# Mutating a minibinder against a peptidase S9 protein

The target is a peptidase S9 prolyl oligopeptidase catalytic domain-containing protein from Chloroflexota.

Target sequence: MYSGLCLSIKGYADLKDVLAGAEFLKGLDYVDADNLGITGTSYGGIMSMCAVCFAPGSFQAAAPMSGYADWPELRHEVELRHLKLMDHEFGPYEQNSEAWRRSSPIYTVGNATTPCFVLHGEGDEPRSNASRAFVHRMRQHYKTVRYKTYLNEGYYVRSTENLRQMFTDVADFFDYYLKG

Starting binder sequence: MKKSEANIFSLKIGGQVILVFNKNSKPVIEEYIIKFGEKEITIRSVTVPSTKDEIFKTMLKLSKEFL

The two are predicted to dock like this:
Amino acid sequence: MYSGLCLSIKGYADLKDVLAGAEFLKGLDYVDADNLGITGTSYGGIMSMCAVCFAPGSFQAAAPMSGYADWPELRHEVELRHLKLMDHEFGPYEQNSEAWRRSSPIYTVGNATTPCFVLHGEGDEPRSNASRAFVHRMRQHYKTVRYKTYLNEGYYVRSTENLRQMFTDVADFFDYYLKG
Amino acid sequence: MKKSEANIFSLKIGGQVILVFNKNSKPVIEEYIIKFGEKEITIRSVTVPSTKDEIFKTMLKLSKEFL
């Protein structure tokens, strides 16, 4: 699986798969097609960020949890097998750095129209800094974005108290931005 | 006193789960399977009262599918 719009790794979802699912949902007679929110953790957080930047209008609110938006920086955080898949998708980085950047959400935030709530564990330093960089870039482009970290958490928010708080925060965010 | 409902969809694609929220939905539990290219998208719909407790419980349950 690969998308020409964003990160795609064989065996994983990419943005086009997410958008196909969303279009199916929009066709259901009981779904309000103009009031969809997207969220997810890890790869789902990545896809939420990709949806905001590469498919503006597909969702009306987005809450990426533990996401990533900068593929050149992601090269330093992934296993060799994933790195080889990224090199296959975009070409080797040293000769193809522009393709890597153009496929990264952080470099396309100018197209974003969707209110975005970025969530990350505070102690996940390299990846939480990437979420902070995404938020900073969104704000530089005058986009509606909120950012929250959860104390004493790494990549995955694990404690029951923090999970309850995080999911409640997302629910409140969607309640505000999605019309019923 | 009336309560609105929330429909929470889990989109499962290649072992990954993405959640989609919609507030204008009927109280139905449904499952859809669609094929897109070489992938299969399994969509489950859960409808709950739109209260913080019910939404939290549903999100926690669904989040264990991608943790």

All structures and changes in binding described here are computed predictions, not laboratory measurements.

Mutant 1. The starting design is the first parent, and it receives N24→S + S25→A. Binder N24 only grazes target Y30 and V31, and the loop residue S25 has no lasting contact. It would seem that the pair leaves predicted affinity higher. S24 rests against target D32, while A25 stays free. A shorter side chain may fit better beside this target loop, although neither mutation can be credited alone. This mutant becomes the parent.

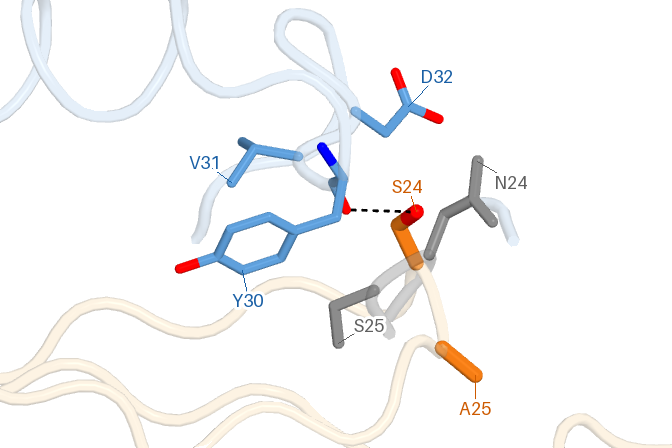
N24→S + S25→A near target Y30, V31 and D32, with old side chains gray, new ones orange and target residues blue. Here and below, any dashes link polar atoms that lie close in one sampled model; the discussion ignores those that don't recur across predictions.

Mutant 2. N22→L replaces a strand 2 asparagine that touches target V31, D32 and L36 and hydrogen-bonds to the backbone of D32 and N35. Predicted affinity is lower than the parent's. Leucine keeps only the V31 contact, and binder F9 and I18 lose target V31 and M47, respectively. The loop's backbone probably needs a polar partner, which leucine cannot supply. N22 stays.

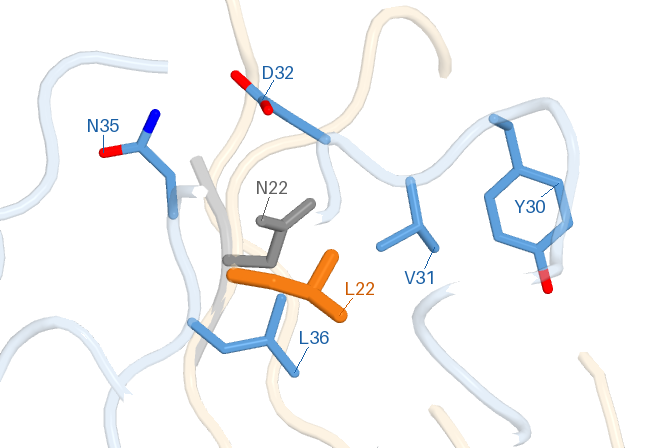
N22→L beside target V31, D32, N35 and L36.

Mutant 3. Q16→K + E30→A alters a glutamine lying against target Y43 and a glutamate that just brushes target Y30. After these mutations, the binder is expected to hold the target about as tightly as the parent does. The lysine and alanine make the same contacts as before, suggesting that charge matters little at these sites. Neither is kept.

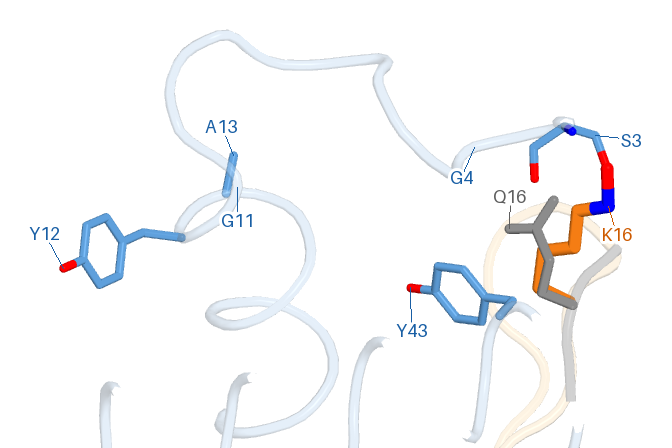
Q16→K near target Y12, A13 and Y43.

Mutant 4. F9→W + V20→Y enlarges two residues that share target L25. F9, on strand 1, also meets target Y30 and V31, while V20, on strand 2, meets target L36 and F59. The pair appears to leave modelled affinity lower and is discarded. W9 loses Y30. Y20 extends to target V18, G21 and A22 and hydrogen-bonds to the V18 backbone, but binder L11 and N22 lose contacts. The added bulk may displace its neighbors, though either mutation could be responsible.

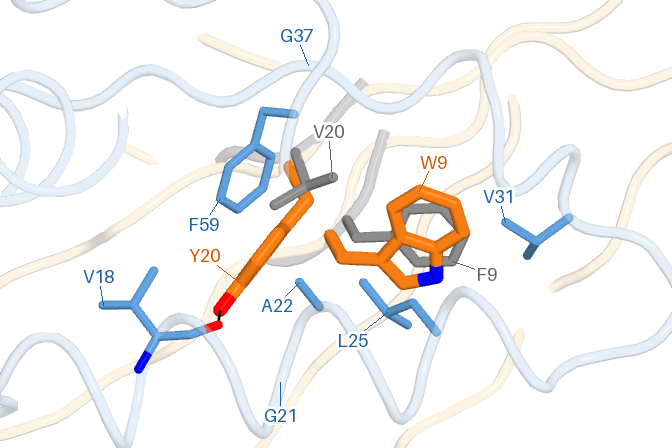
F9→W + V20→Y among target V18, G21, L25, V31 and F59.

Mutant 5. F9→L + F21→I removes two aromatic rings. F9 lies on target L25, Y30 and V31; F21 lies on target T39 and F174 and pairs its backbone with target G37. Predicted affinity is far lower than the parent's, and both mutations are dropped. No reliable bound arrangement emerges. Isoleucine may fill the space beside F174 poorly, but its effect cannot be separated from that of F9→L.

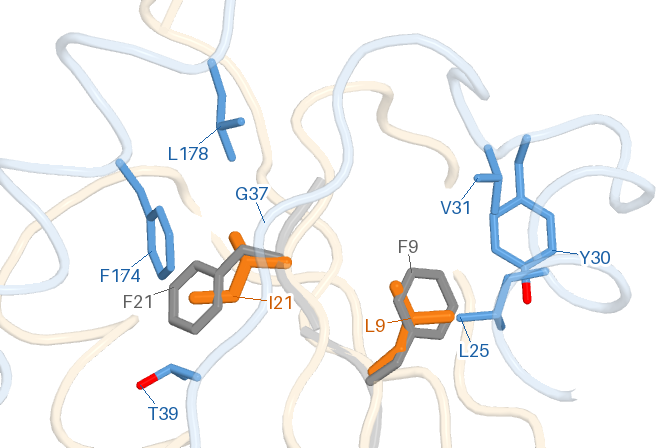
F9→L + F21→I with target L25, Y30, V31, G37, T39 and F174.

Mutant 6. S24→Q lengthens the side chain resting on target D32. With this mutation, the binder is predicted to hold on more loosely than the parent. Glutamine still touches D32, but binder V28 loses target Y30 and binder F66 loses target T41. Together with mutant 1, this suggests that a small residue suits position 24 better than a longer amide. S24 is retained.

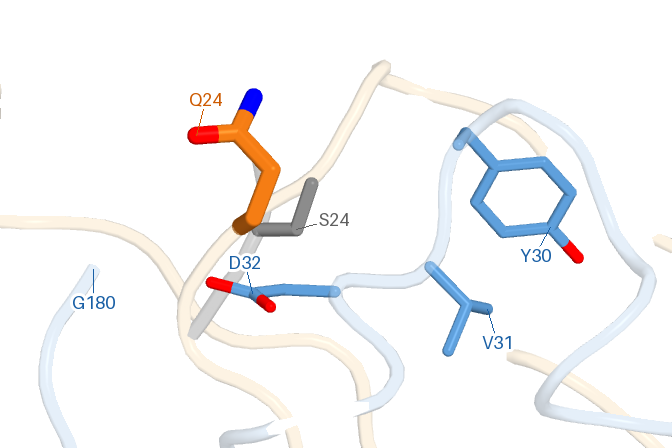
S24→Q beside target Y30, V31, D32 and G180.

Mutant 7. V20→H puts a polar ring where valine meets target L25, L36 and F59. It would seem that this leaves predicted affinity far lower. Histidine keeps L25 and F59 but loses L36, and binder I18, N22 and K23 each give up an interaction, although I41 and K52 gain contacts. As with tyrosine in mutant 4, a larger, partly polar residue probably fits this hydrophobic patch poorly. V20 stays.

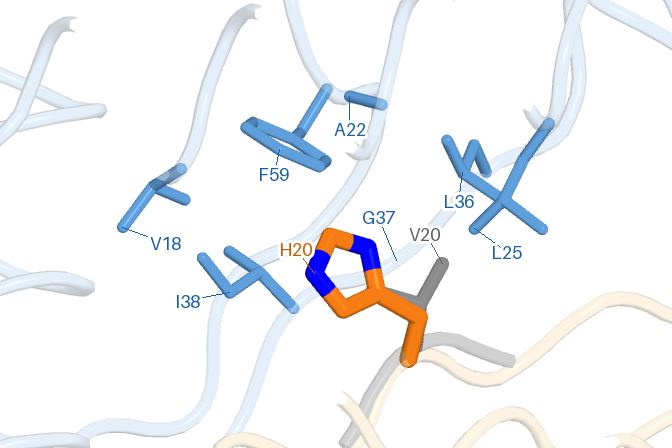
V20→H among target L25, L36, I38 and F59.

Mutant 8. F36→S removes a strand 3 ring that lies across K16, D17 and A20 of a target helix. The mutant's computed affinity is higher than the parent's. Serine hydrogen-bonds to target D17, and binder I41 now reaches D17 too, while binder F66 loses target T41. A hydroxyl is plausibly a better neighbor for the charged aspartate than a phenyl ring is. F36→S joins the parent.

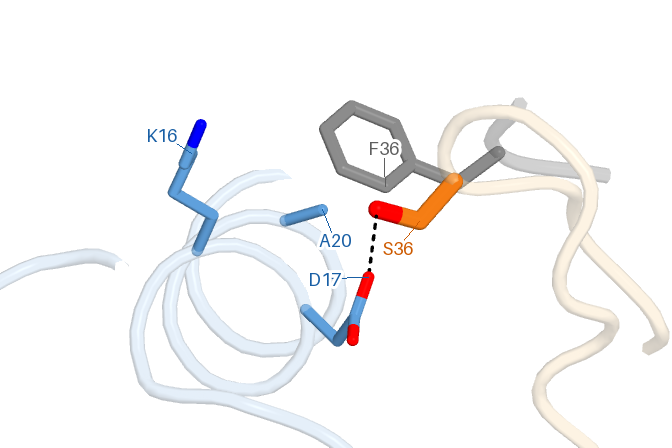
F36→S beside target K16, D17 and A20.

Mutant 9. F9→S removes the ring that contacts target L25, Y30 and V31. After this mutation, the binder is expected to grip the target more tightly than the parent does. Serine touches only L25; binder S45 gains target Y30, and binder I43 loses target L25. The freed space may let Y30 settle against the binder's sheet. Since the ring is dispensable here, F21→I becomes the likelier cause of the loss in mutant 5, though leucine at position 9 is untested alone. F9→S is carried forward.

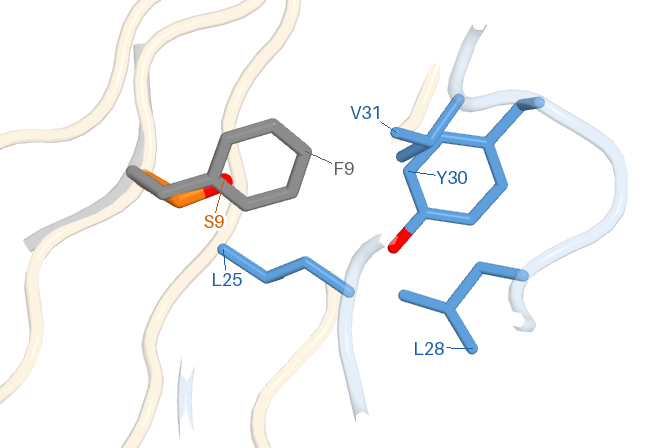
F9→S near target L25, L28, Y30 and V31.

Mutant 10. A6→T adds a branched side chain at a strand 1 position with no persistent target contact. The mutation appears to leave computed affinity far lower, and the binder can no longer be placed reliably. Contacts do not explain this, although threonine might disturb the binder's own fold. A6 stays.

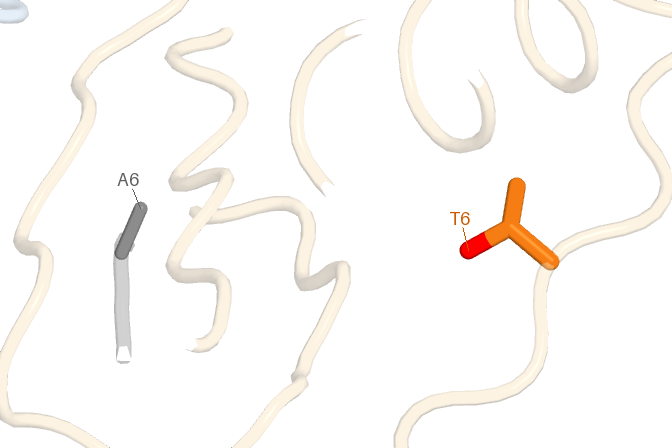
A6→T, with the mutant laid onto the parent's pose and no target residue near enough to draw.

Mutant 11. I18→V shortens a strand 2 residue nestled among target V18, I38, Y43 and M47. Predicted affinity is similar to the parent's. Valine keeps these partners, while binder K39 comes near the like charge of target K16. The pocket apparently accepts either branched hydrophobic residue. The parent keeps isoleucine.

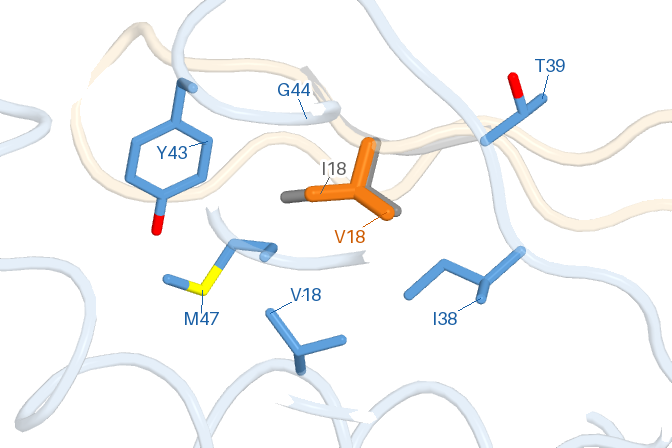
Binder I18→V among target V18, I38, Y43 and M47.

Mutant 12. N22→S shortens the asparagine that touches target V31 and D32 and bonds to the backbone of D32 and N35. The resulting binder is predicted to hold on about as tightly as the parent. Serine keeps only the hydrogen bond to D32, and binder Q16 gains target Y12. The contrast with leucine in mutant 2 suggests that hydrogen bonding matters more here than bulk. The parent is unchanged.

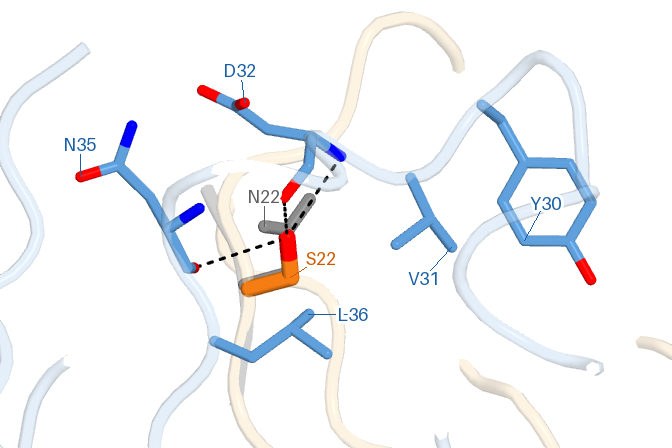
N22→S beside target V31, D32, N35 and L36.

Mutant 13. K3→S removes a positive charge from a binder loop that makes no regular contact through this residue. It would seem that modelled affinity ends up far lower. No dependable bound structure is obtained, and the parent's contacts offer no explanation. K3 is retained.

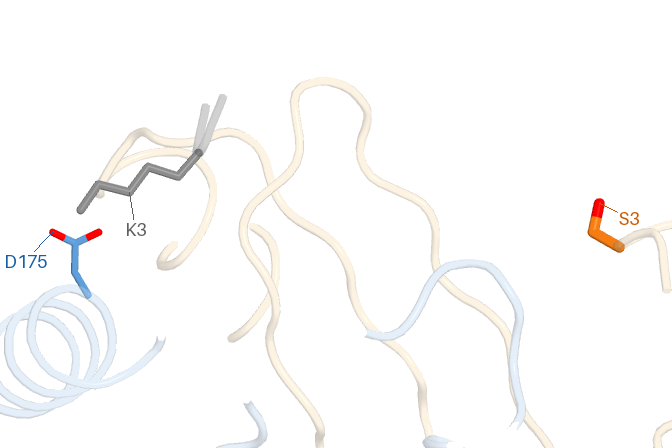
K3→S near target D175, with the mutant laid onto the parent's pose.

Mutant 14. S63→L places a hydrophobic side chain on the binder's helix, where serine has no consistent target partner. Expected affinity is close to the parent's. Leucine reaches target F167, but binder F56, M59 and L60 already cover that ring, perhaps leaving little to gain. The mutation is not kept.

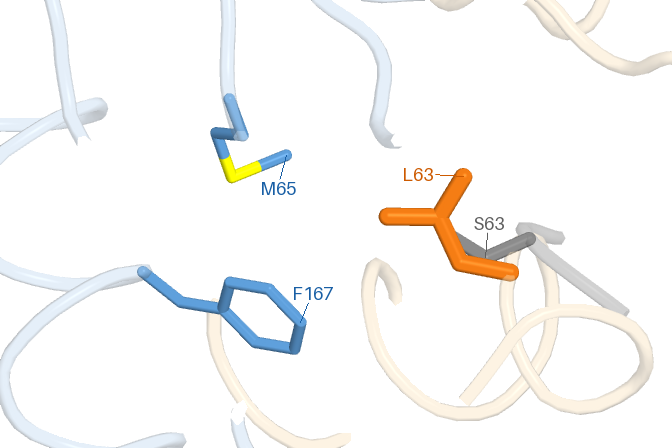
S63→L near target M65 and F167.

Mutant 15. K23→R changes a strand 2 lysine that forms a salt bridge with target D175, hydrogen-bonds to the backbone of target L178, and touches L178 and G180. After the exchange, the modelled binder holds on about as firmly as the parent. Arginine loses L178 but keeps G180 and the salt bridge, so positive charge may be the main requirement. K23 stays.

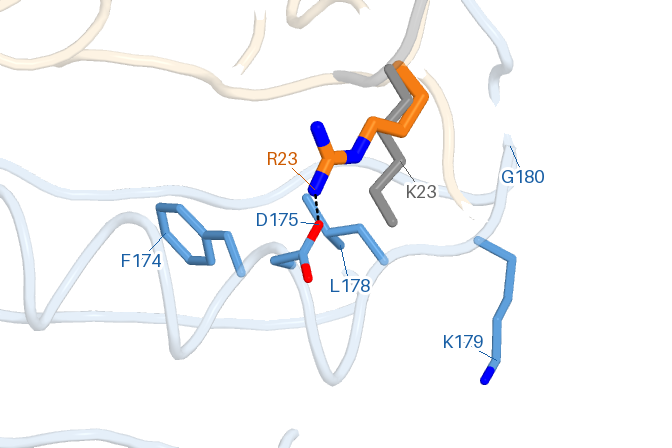
K23→R beside target D175, L178 and G180.

Mutant 16. I43→R introduces a charge on strand 4, where isoleucine leans on target F24. This appears to leave predicted affinity far lower. The mutant has no trustworthy bound position, so its contacts are unknown. A long, charged side chain is probably costly to bury against this nonpolar face of the target helix. I43 is retained.

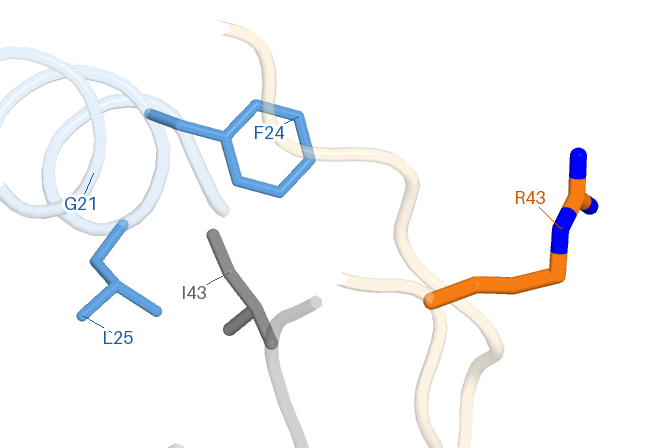
I43→R near target G21, F24 and L25, with the mutant laid onto the parent's pose.

Mutant 17. L11→F enlarges a strand 1 residue that sits on target V18 and G21. Computed affinity is about the same as the parent's. The ring also reaches target A22 and L25, and binder K23 and A25 gain backbone hydrogen bonds to the target. However, binder I18 loses target Y43 and binder N22 loses target D32, so gains and losses may cancel. L11 stays.

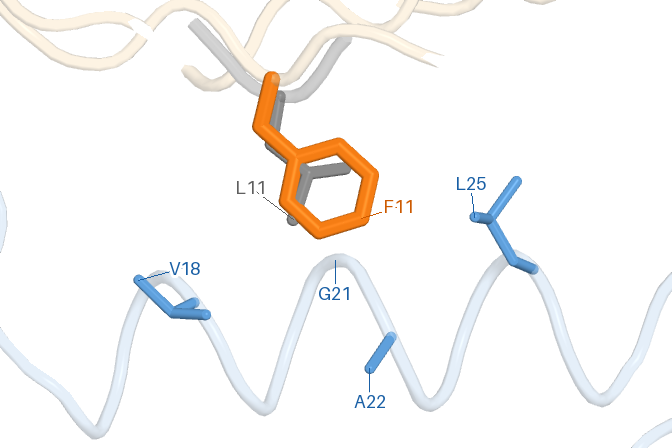
L11→F against target V18, G21, A22 and L25.

Mutant 18. D53→Y replaces an aspartate on the binder's helix that forms a salt bridge with target R164. After this mutation, the binder is predicted to hold on far more loosely than the parent. No convincing complex emerges. Tyrosine cannot supply the negative charge, which may help position the helix, and its bulk could also interfere. The mutation is discarded.

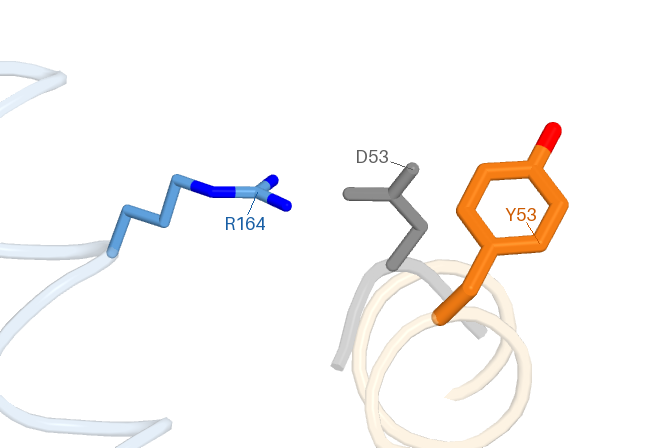
D53→Y beside target R164, with the mutant laid onto the parent's pose.

The best design is mutant 9, which carries F9→S + N24→S + S25→A + F36→S and is predicted to bind far better than the starting design.

Final binder sequence: MKKSEANISSLKIGGQVILVFNKSAKPVIEEYIIKSGEKEITIRSVTVPSTKDEIFKTMLKLSKEFL

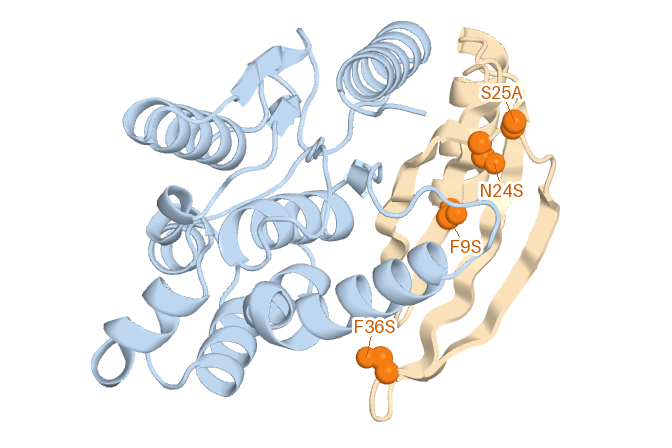
The final complex, with the target pale blue, the binder pale orange and side chains that differ from the start shown as orange spheres.

The predictions favor a binder whose strand 2 pairs with the target's strand, joining the backbones of binder L19 and F21 to target T39 and G37. Along strand 2 they favor isoleucine or valine at 18, a compact hydrophobic residue at 20, probably an aromatic ring at 21, a hydrogen-bonding side chain at 22, a positive charge at 23 and a small residue at 24.

On one side, nonpolar binder residues L11, I34 and I43 cover the target helix bearing V18, G21 and F24, while serine is preferred to phenylalanine at binder positions 9 and 36. On the other, the binder's helix sets F56, M59 and L60 against target F167 and pairs K52 and D53 with target D172 and R164. Of these helix residues, only D53 is tested.

The predictions argue against polar rings at binder position 20, leucine at 22, glutamine at 24, arginine at 43 and tyrosine at 53. They also favor keeping K3 and A6, although neither has a steady target partner. Added bulk brings no predicted gain in these mutants, whereas every improvement comes with smaller side chains around a preserved hydrophobic center.